# Shaping a nanobody against 5-formyltetrahydrofolate cyclo-ligase

The target is 5-formyltetrahydrofolate cyclo-ligase, a folate metabolism enzyme, from Lactobacillaceae. The site comprises a strand near the end of its chain, with neighbouring loops and helices.

Target sequence: MNKAEIRQAQLAKLVRADNSWEKEAQELCLYEQLFALSCWKKAQTIGLTLSQKGEIDTKPLILQARLQHKRICLPRTLPQRQLQFFELQKTSKLEKSSFGIWQPALTERKVAKNALDLLIIPGLAFTAQGQRIGYGGGYYDRFLAGFTGDTVALAERQRFFTTAAWQTATTDQIVQQVLTI

Starting binder, a 126-residue nanobody: EVQLVESGGGVVQPGGSLRLSCAASGFPFGKRKMHWVRQAPGKGPEWVSSISSGGGKTLYADSVKGRFTISRDNSKNTLYLQMNSLRPEDTALYYCARTGVIVASGNGDTGGYAYSSQGTLVTVSS

Here is the predicted structure of the unmutated complex.
């Protein structure tokens, strides 16, 4: 199976389902389950993306974390497919990347990889074994190498596969916890 | 299928030591963060300790810090808990655990630590 073909098919499917009542109902179930996890309750510093169309909506996660006085960090892409997380504050400046993704300005406070307690992992597909299809840049696989915090993915029904329908590589990183419907 | 088999429990006097082992199979153990969880009689589960997939970072509940040491051997797919200076309140059924998939639909399996086996009983008494 070609990862690029699966990415294209998944992206089209997930974008079409965006804002549907069915997806929103599934998202609610996933949020409630996430907030009940020990890894969420213990986490003081959480990394996540500011979601785009077709992704699981992360704005409710940001709101919940702020109500619980947890630190939220957003990633910024850097050269050589690196990610750097920055703290999101009420006054934070956001800017659009070359990929069209809202990300923190370089002037915001950097957060080290080992300071993240929990990372909410984006992706187009996840499996029961924690395998993942990302958006093709390899940024999270590089970041996750050596990452020691907790990792969770939220996968509504269309984002979840029982087993990988694609070829996996030994350098692929897994997600420790997958929540699905 | 995922299997986690704990061993090394027993009866020990206060101040004694035990070493628990957990043999893992059916998943890429070296890619998984692993945990020890315990359940005392009549109480809910209590997280004890966690260790990163490579073994480089360990975390402990305050109740066991300084007395317990978590470790792993990825070549043997085995997780360990060295328990020293044991106290009566450490009496519990001990499980090794990993996280996995959790299904949020009403009638499906509930995931989480549930992939552990029957655990190993530690009793601290004279």
């Amino acid at each position: 199976m070609n990862k690029a073909e699966i990415r294209q098919a998944q992206l089209a499917k997930l974008v079409r389902a965006d804002n549907s009542w069915e997806k929103e109902a599934q998202e609610l179930c996933l949020y409630e389950q996430l907030f009940a996890l020990s890894c969420w309750k213990k986490a003081q510093t959480i990394g996540l993306t500011l979601s785009q169309k077709g992704e699981i909506d992360t704005k409710p996660l940001i709101l919940q974390a702020r109500l619980q006085h947890k630190r939220i960090c957003l990633p910024r892409t850097l050269p050589q497919r690196q990610l750097q997380f920055f703290e999101l504050q009420k006054t934070s400046k956001l800017e659009k990347s070359s990929f069209g993704i809202w990300q923190p300005a370089l002037t915001e406070r950097k957060v080290a990889k080992n300071a993240l307690d929990l990372l909410i992992i984006p992706g187009l597909a996840f499996t029961a074994q924690g395998q993942r299809i990302g958006y093709g840049g390899g940024y999270y696989d590089r970041f996750l190498a050596g990452f020691t915090g907790d990792t969770v993915a939220l996968a509504e029904r269309q984002r979840f596969f029982t087993t990988a329908a694609w070829q996996t590589a030994t350098t692929d990183q897994i997600v420790q916890q997958v929540l699905t419907i | 299928e995922v299997q986690l088999v704990e061993s090394g429990g027993g009866v020990v006097q206060p101040g004694g030591s035990l070493r628990l082992s957990c043999a893992a199979s059916g998943f890429p153990f070296g890619k998984r963060k692993m945990h020890w969880v315990r359940q005392a009689p009549g109480k809910g589960p209590e997280w004890v300790s966690s260790i990163s997939s490579g073994g480089g970072k360990t975390l402990y509940a305050d109740s066991v810090k300084g007395r317990f040491t978590i470790s792993r051997d990825n070549s043997k797919n085995t997780l360990y808990l060295q328990m020293n200076s044991l106290r009566p309140e450490d009496t519990a059924l001990y499980y090794c655990a990993r996280t996995g998939v959790i299904v949020a639909s009403g009638n499906g399996d509930t995931g989480g630590y549930a992939y552990s086996s029957q655990g190993t009983l530690v009793t601290v008494s004279s």

All structures and outcomes here are computed rather than measured, so read every effect on binding as a prediction. Numbering runs sequentially along each chain, without an antibody scheme, and substitutions are always in the binder.

## Mutant 1

Problem: Can you tell whether V103T/A104Y damages the interface?

Solution: No, predicted binding benefits greatly, and this becomes the best design so far. Binder Thr103 rests against target Ile181, as valine does. Tyr104 keeps alanine's contact with target Cys29 and backbone hydrogen bond to Thr180, but also reaches Glu32, Gln33 and Ile181 and hydrogen-bonds to Glu32. Binder Gly100 and Ile102 gain hydrogen bonds to target Gln176 and Gln33, respectively. A large ring with a polar tip plausibly suits this partly polar helix, though neither substitution is tested alone.

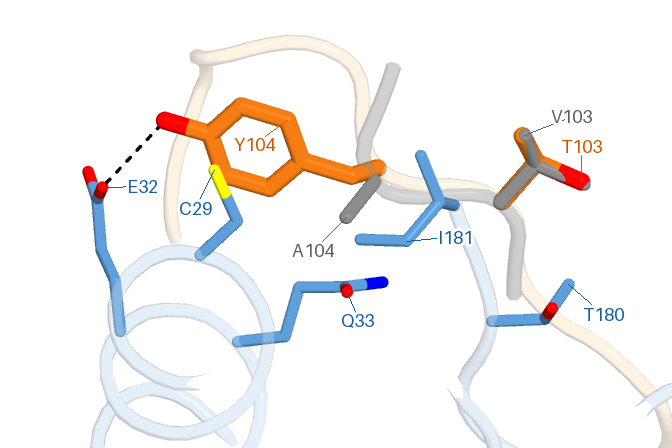
V103T/A104Y near target Cys29, Glu32, Gln33 and Ile181, with old side chains gray, new ones orange and target residues blue. Each close-up shows one of several predicted models, with close polar atoms joined by dashes; the description keeps to bonds found in a majority of the models.

## Mutant 2

Problem: Suppose someone swaps in G106S/D109I. Is that an upgrade?

Solution: No, a large predicted downgrade. Binder Gly106 and Asp109 only graze target Glu32 and Ala36, yet the mutant cannot be placed reliably on the target. Such light contacts do not explain the loss.

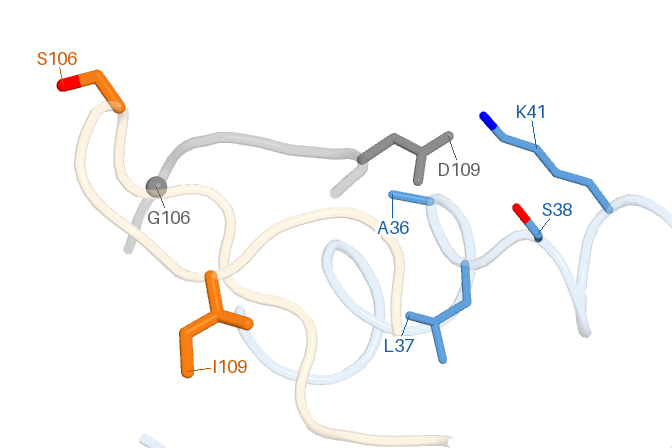
G106S/D109I on the earlier design's pose, beside target Ala36, Leu37, Ser38 and Lys41.

## Mutant 3

Problem: Good or bad for binding: K31E/G100N?

Solution: Very bad, by prediction, with no dependable binding arrangement. Binder Lys31 lies against target Ile174 and hydrogen-bonds to the Asp172 backbone, while binder Gly100 pairs with the backbone of target Gln176 and Val178. Glutamate may be repelled by the aspartate, and asparagine may crowd the paired backbones.

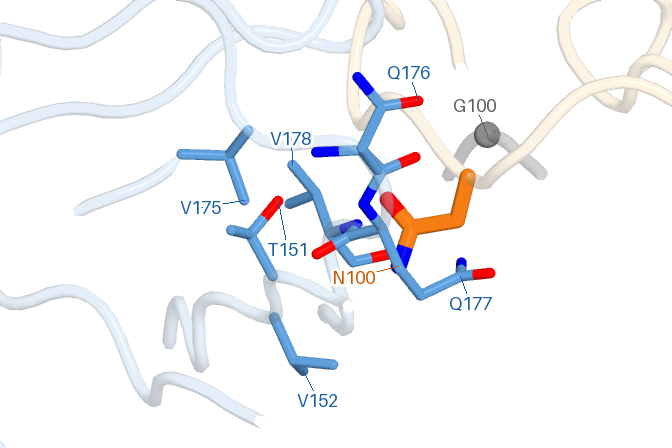
G100N on the earlier pose, beside target Val175, Gln176, Gln177 and Val178.

## Mutant 4

Problem: Briefly: T99S/D109V and binding?

Solution: The pair sharply impairs predicted binding, leaving the binder's placement uncertain. Binder Thr99 hydrogen-bonds to the target's Gln176 backbone and leans on Gln177. Serine keeps the hydroxyl but lacks a methyl group that may support this fit. Replacing binder Asp109, near target Ala36, with hydrophobic valine could also contribute.

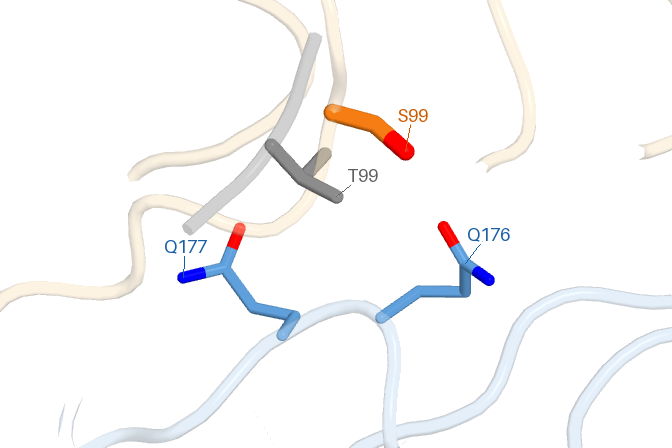
T99S on the earlier pose, beside target Gln176 and Gln177.

## Mutant 5

Problem: Does V101W/T103L make this a better binder?

Solution: No, a far worse one in the model, with no convincing complex. Binder Val101 nestles against target Ala128, Phe160 and Val178, a hydrophobic patch where tryptophan may be too bulky. Leucine at 103, beside target Ile181, also gives up the beta-branching that favors an extended backbone.

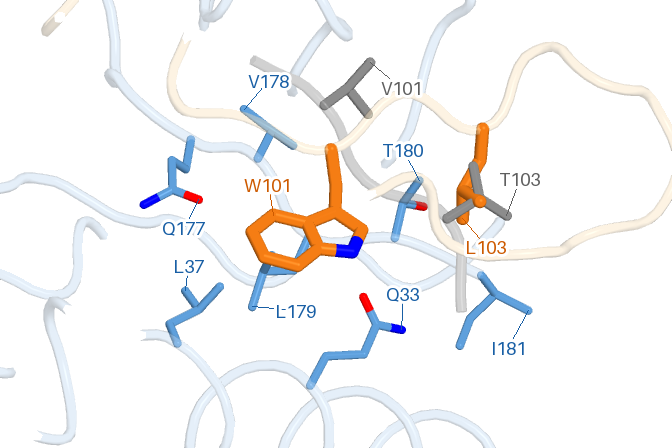
V101W/T103L near target Val178, Leu179, Thr180 and Ile181.

## Mutant 6

Problem: Would you say S52R/Y104F damages the interface?

Solution: Yes, predicted binding suffers badly, and no trustworthy fit emerges. Phenylalanine lacks the hydroxyl that lets binder Tyr104 hydrogen-bond to target Glu32. Arginine puts a long, charged chain where small Ser52 meets target Thr148. Either could be responsible.

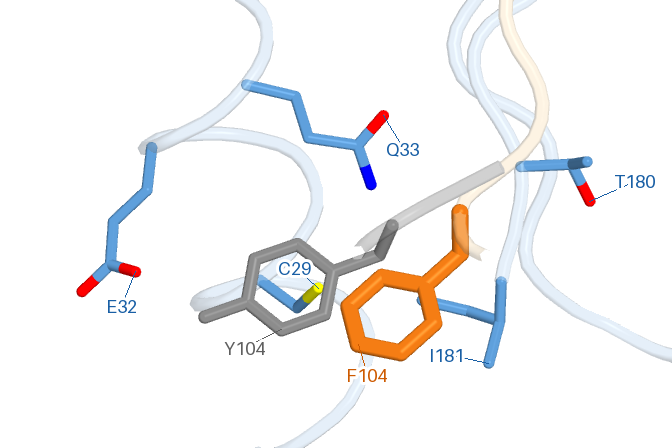
Y104F near target Cys29, Glu32, Gln33 and Ile181.

## Mutant 7

Problem: Suppose G106N/G112Y goes in. Is that an upgrade?

Solution: No, a steep computed downgrade, without a reliable docking position. Binder Gly106 skims target Glu32, and binder Gly112 skims target Leu37 and Gln177. These contacts explain little, but the loop may need glycine's flexibility or lack room for tyrosine.

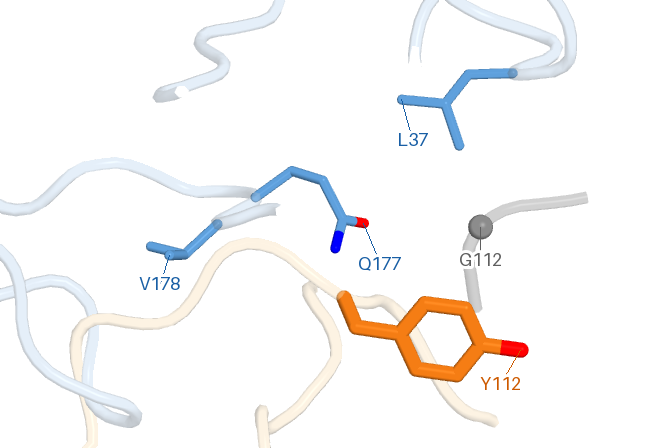
G112Y on the earlier pose, beside target Leu37, Gln177 and Val178.

## Mutant 8

Problem: Good or bad for binding: I102V/D109W?

Solution: Bad, by a wide predicted margin, and the complex becomes uncertain. Binder Ile102 presses against target Gln177 while its backbone bonds to Gln33, Val178 and Thr180. Shorter valine may fill that space less well, or bulky tryptophan may disturb the loop near target Ala36.

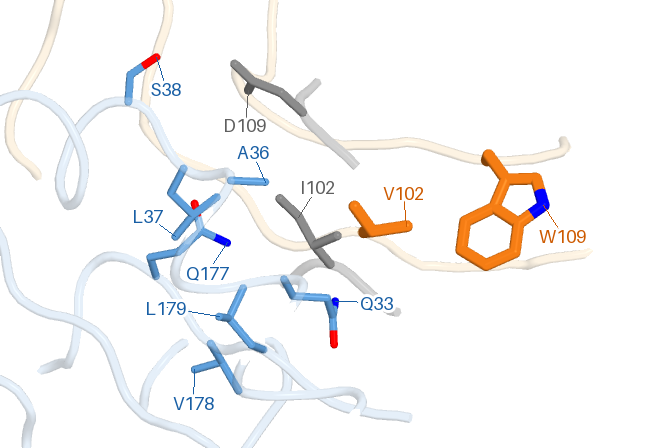
I102V/D109W on the earlier pose, beside target Gln33, Ala36, Gln177 and Leu179.

## Mutant 9

Problem: Briefly: I102L/D109N and binding?

Solution: The pair improves predicted binding and joins V103T/A104Y in the best design so far. Binder Leu102 keeps the backbone hydrogen bonds, but its packing shifts from target Gln177 to Leu179. Asn109, like aspartate, only brushes target Ala36. Binder Gly111 and Tyr113 gain hydrogen bonds to target Ser38, which Tyr113 also rests against. The hydrophobic pairing of leucines and the added hold on the helix may both help, but neither substitution can be credited alone.

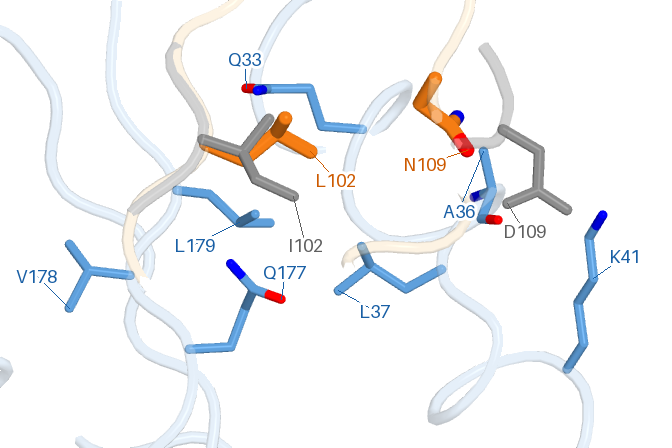
I102L/D109N near target Gln33, Ala36, Gln177 and Leu179.

## Mutant 10

Problem: Does L102S/Y104D make this a better binder?

Solution: No, it is expected to be much worse, and it finds no secure placement. Serine removes the hydrophobic side chain that meets target Leu179. Aspartate removes the ring spanning target Cys29, Glu32, Gln33 and Ile181, and its charge may repel Glu32.

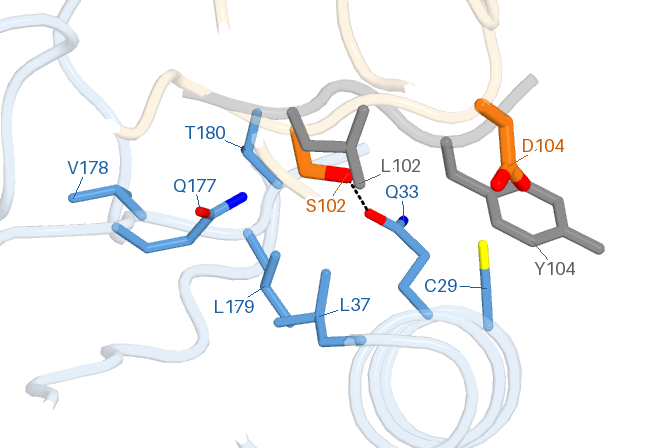
L102S/Y104D near target Cys29, Gln33, Leu179 and Thr180.

## Mutant 11

Problem: Can you tell whether G100A/G112D harms the interface?

Solution: Yes, modelled binding suffers severely, with no credible bound arrangement. Binder Gly100 hydrogen-bonds through its backbone to target Gln176, Gln177 and Val178, so even a methyl group may intrude. Aspartate at 112 adds bulk and charge near target Leu37, another possible cause.

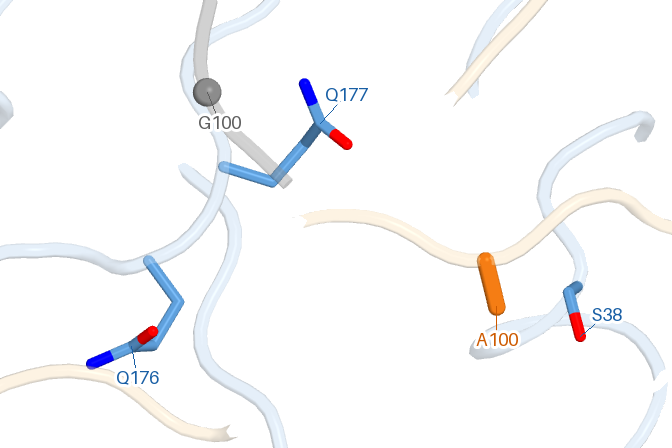
G100A on the earlier pose, beside target Ser38, Gln176 and Gln177.

## Mutant 12

Problem: Suppose someone introduces S52F/Y113W. Is that an upgrade?

Solution: No, a major predicted downgrade that leaves the fit unresolved. Binder Tyr113 both touches and hydrogen-bonds to target Ser38, a geometry tryptophan may not reproduce. Phenylalanine, like arginine earlier, may be too large where Ser52 meets target Thr148.

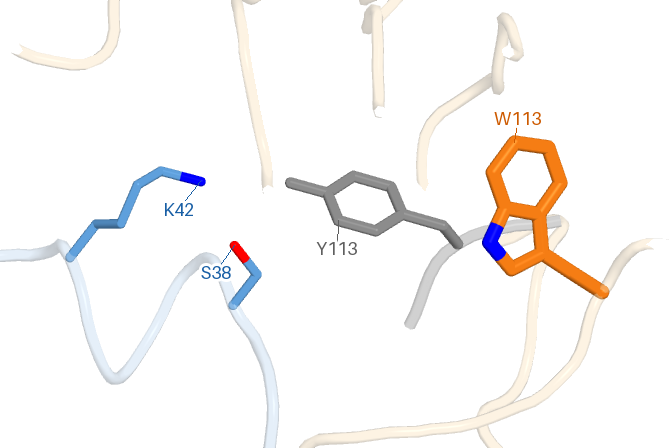
Y113W on the earlier pose, beside target Ser38 and Lys42.

## Mutant 13

Problem: Good or bad for binding: S52W/L102D?

Solution: Very bad in the computation, which yields no dependable complex. Aspartate replaces binder Leu102 beside hydrophobic target Leu179, where burying a charge is probably costly. Tryptophan again puts a large side chain near target Thr148, so the two effects cannot be separated.

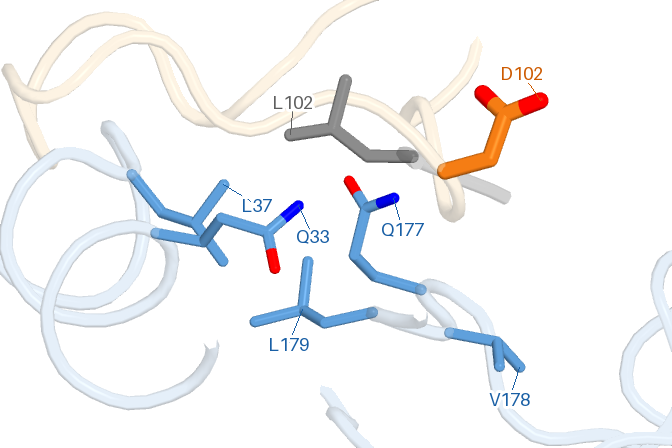
L102D on the earlier pose, beside target Gln33, Leu37, Gln177 and Leu179.

## Mutant 14

Problem: Briefly: N109S/G111S and binding?

Solution: Essentially no predicted effect, so the pair is not carried forward. Binder Ser109 sits against target Ala36 more closely than asparagine does, and Ser111 retains glycine's backbone hydrogen bond to target Ser38. That bond needs no particular side chain, which may explain the tolerance.

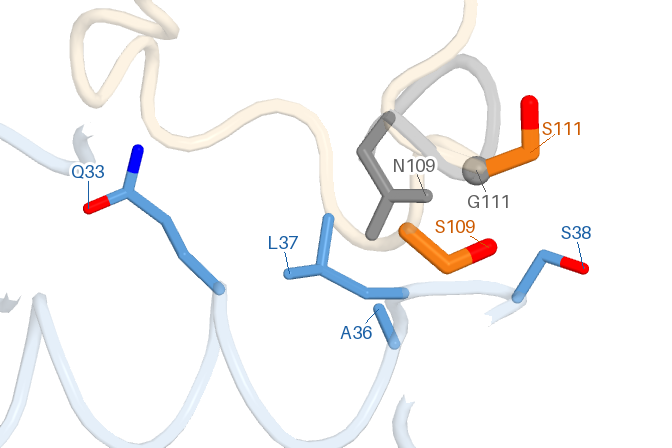
N109S/G111S near target Gln33, Ala36, Leu37 and Ser38.

## Mutant 15

Problem: Does W47P/G100A make this a better binder?

Solution: No, a far worse one by prediction, with no settled orientation. Binder Trp47 lies against target Lys42. Proline removes that broad surface and may distort the nanobody framework, while alanine at 100 may again crowd the pairing with target Gln176 and Val178.

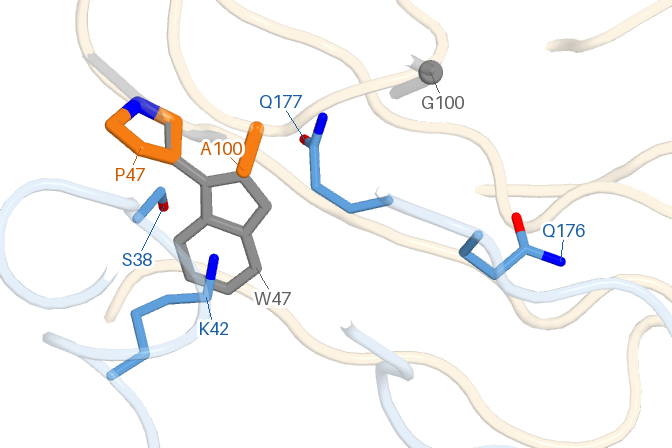
W47P/G100A on the earlier pose, beside target Ser38, Lys42, Gln176 and Gln177.

## What this target wants

The best design overall is mutant 9, carrying I102L/V103T/A104Y/D109N. It is predicted to bind far better than the start, with a confidently modelled interface.

Final sequence: EVQLVESGGGVVQPGGSLRLSCAASGFPFGKRKMHWVRQAPGKGPEWVSSISSGGGKTLYADSVKGRFTISRDNSKNTLYLQMNSLRPEDTALYYCARTGVLTYSGNGNTGGYAYSSQGTLVTVSS

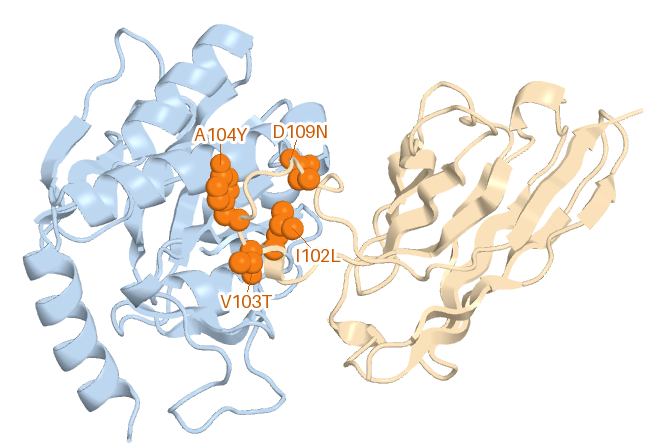
The final complex, with the target pale blue, the binder pale orange and side chains that differ from the start as orange spheres.

The predictions favor a binder whose residues 99 to 104 run along target Gln176 to Ile181, pairing backbones through positions 100, 102 and 104. The preferred set is Thr99, compact Gly100, a modest hydrophobic Val101 against target Ala128 and Phe160, Leu102 against target Leu179, Thr103 against target Ile181, and Tyr104 bridging to the target helix at Glu32.

Around this core, binder Lys31 and Arg32 hydrogen-bond to target loop backbones, and Lys33 forms a salt bridge with target Asp150. Binder Trp47 meets target Lys42, Ser52 and Lys57 meet target Thr148, and Gly111 and Tyr113 hold target Ser38. Small polar residues appear acceptable at binder positions 109 and 111.

In the binder, the predictions disfavor side chains in place of glycine at 100, 106 or 112, bulk at 52 or 101, shorter or polar residues at 102, hydrophobic residues at 109, and loss of tyrosine at 104 or 113. Every mutant changes two positions, so each single-position preference remains an inference.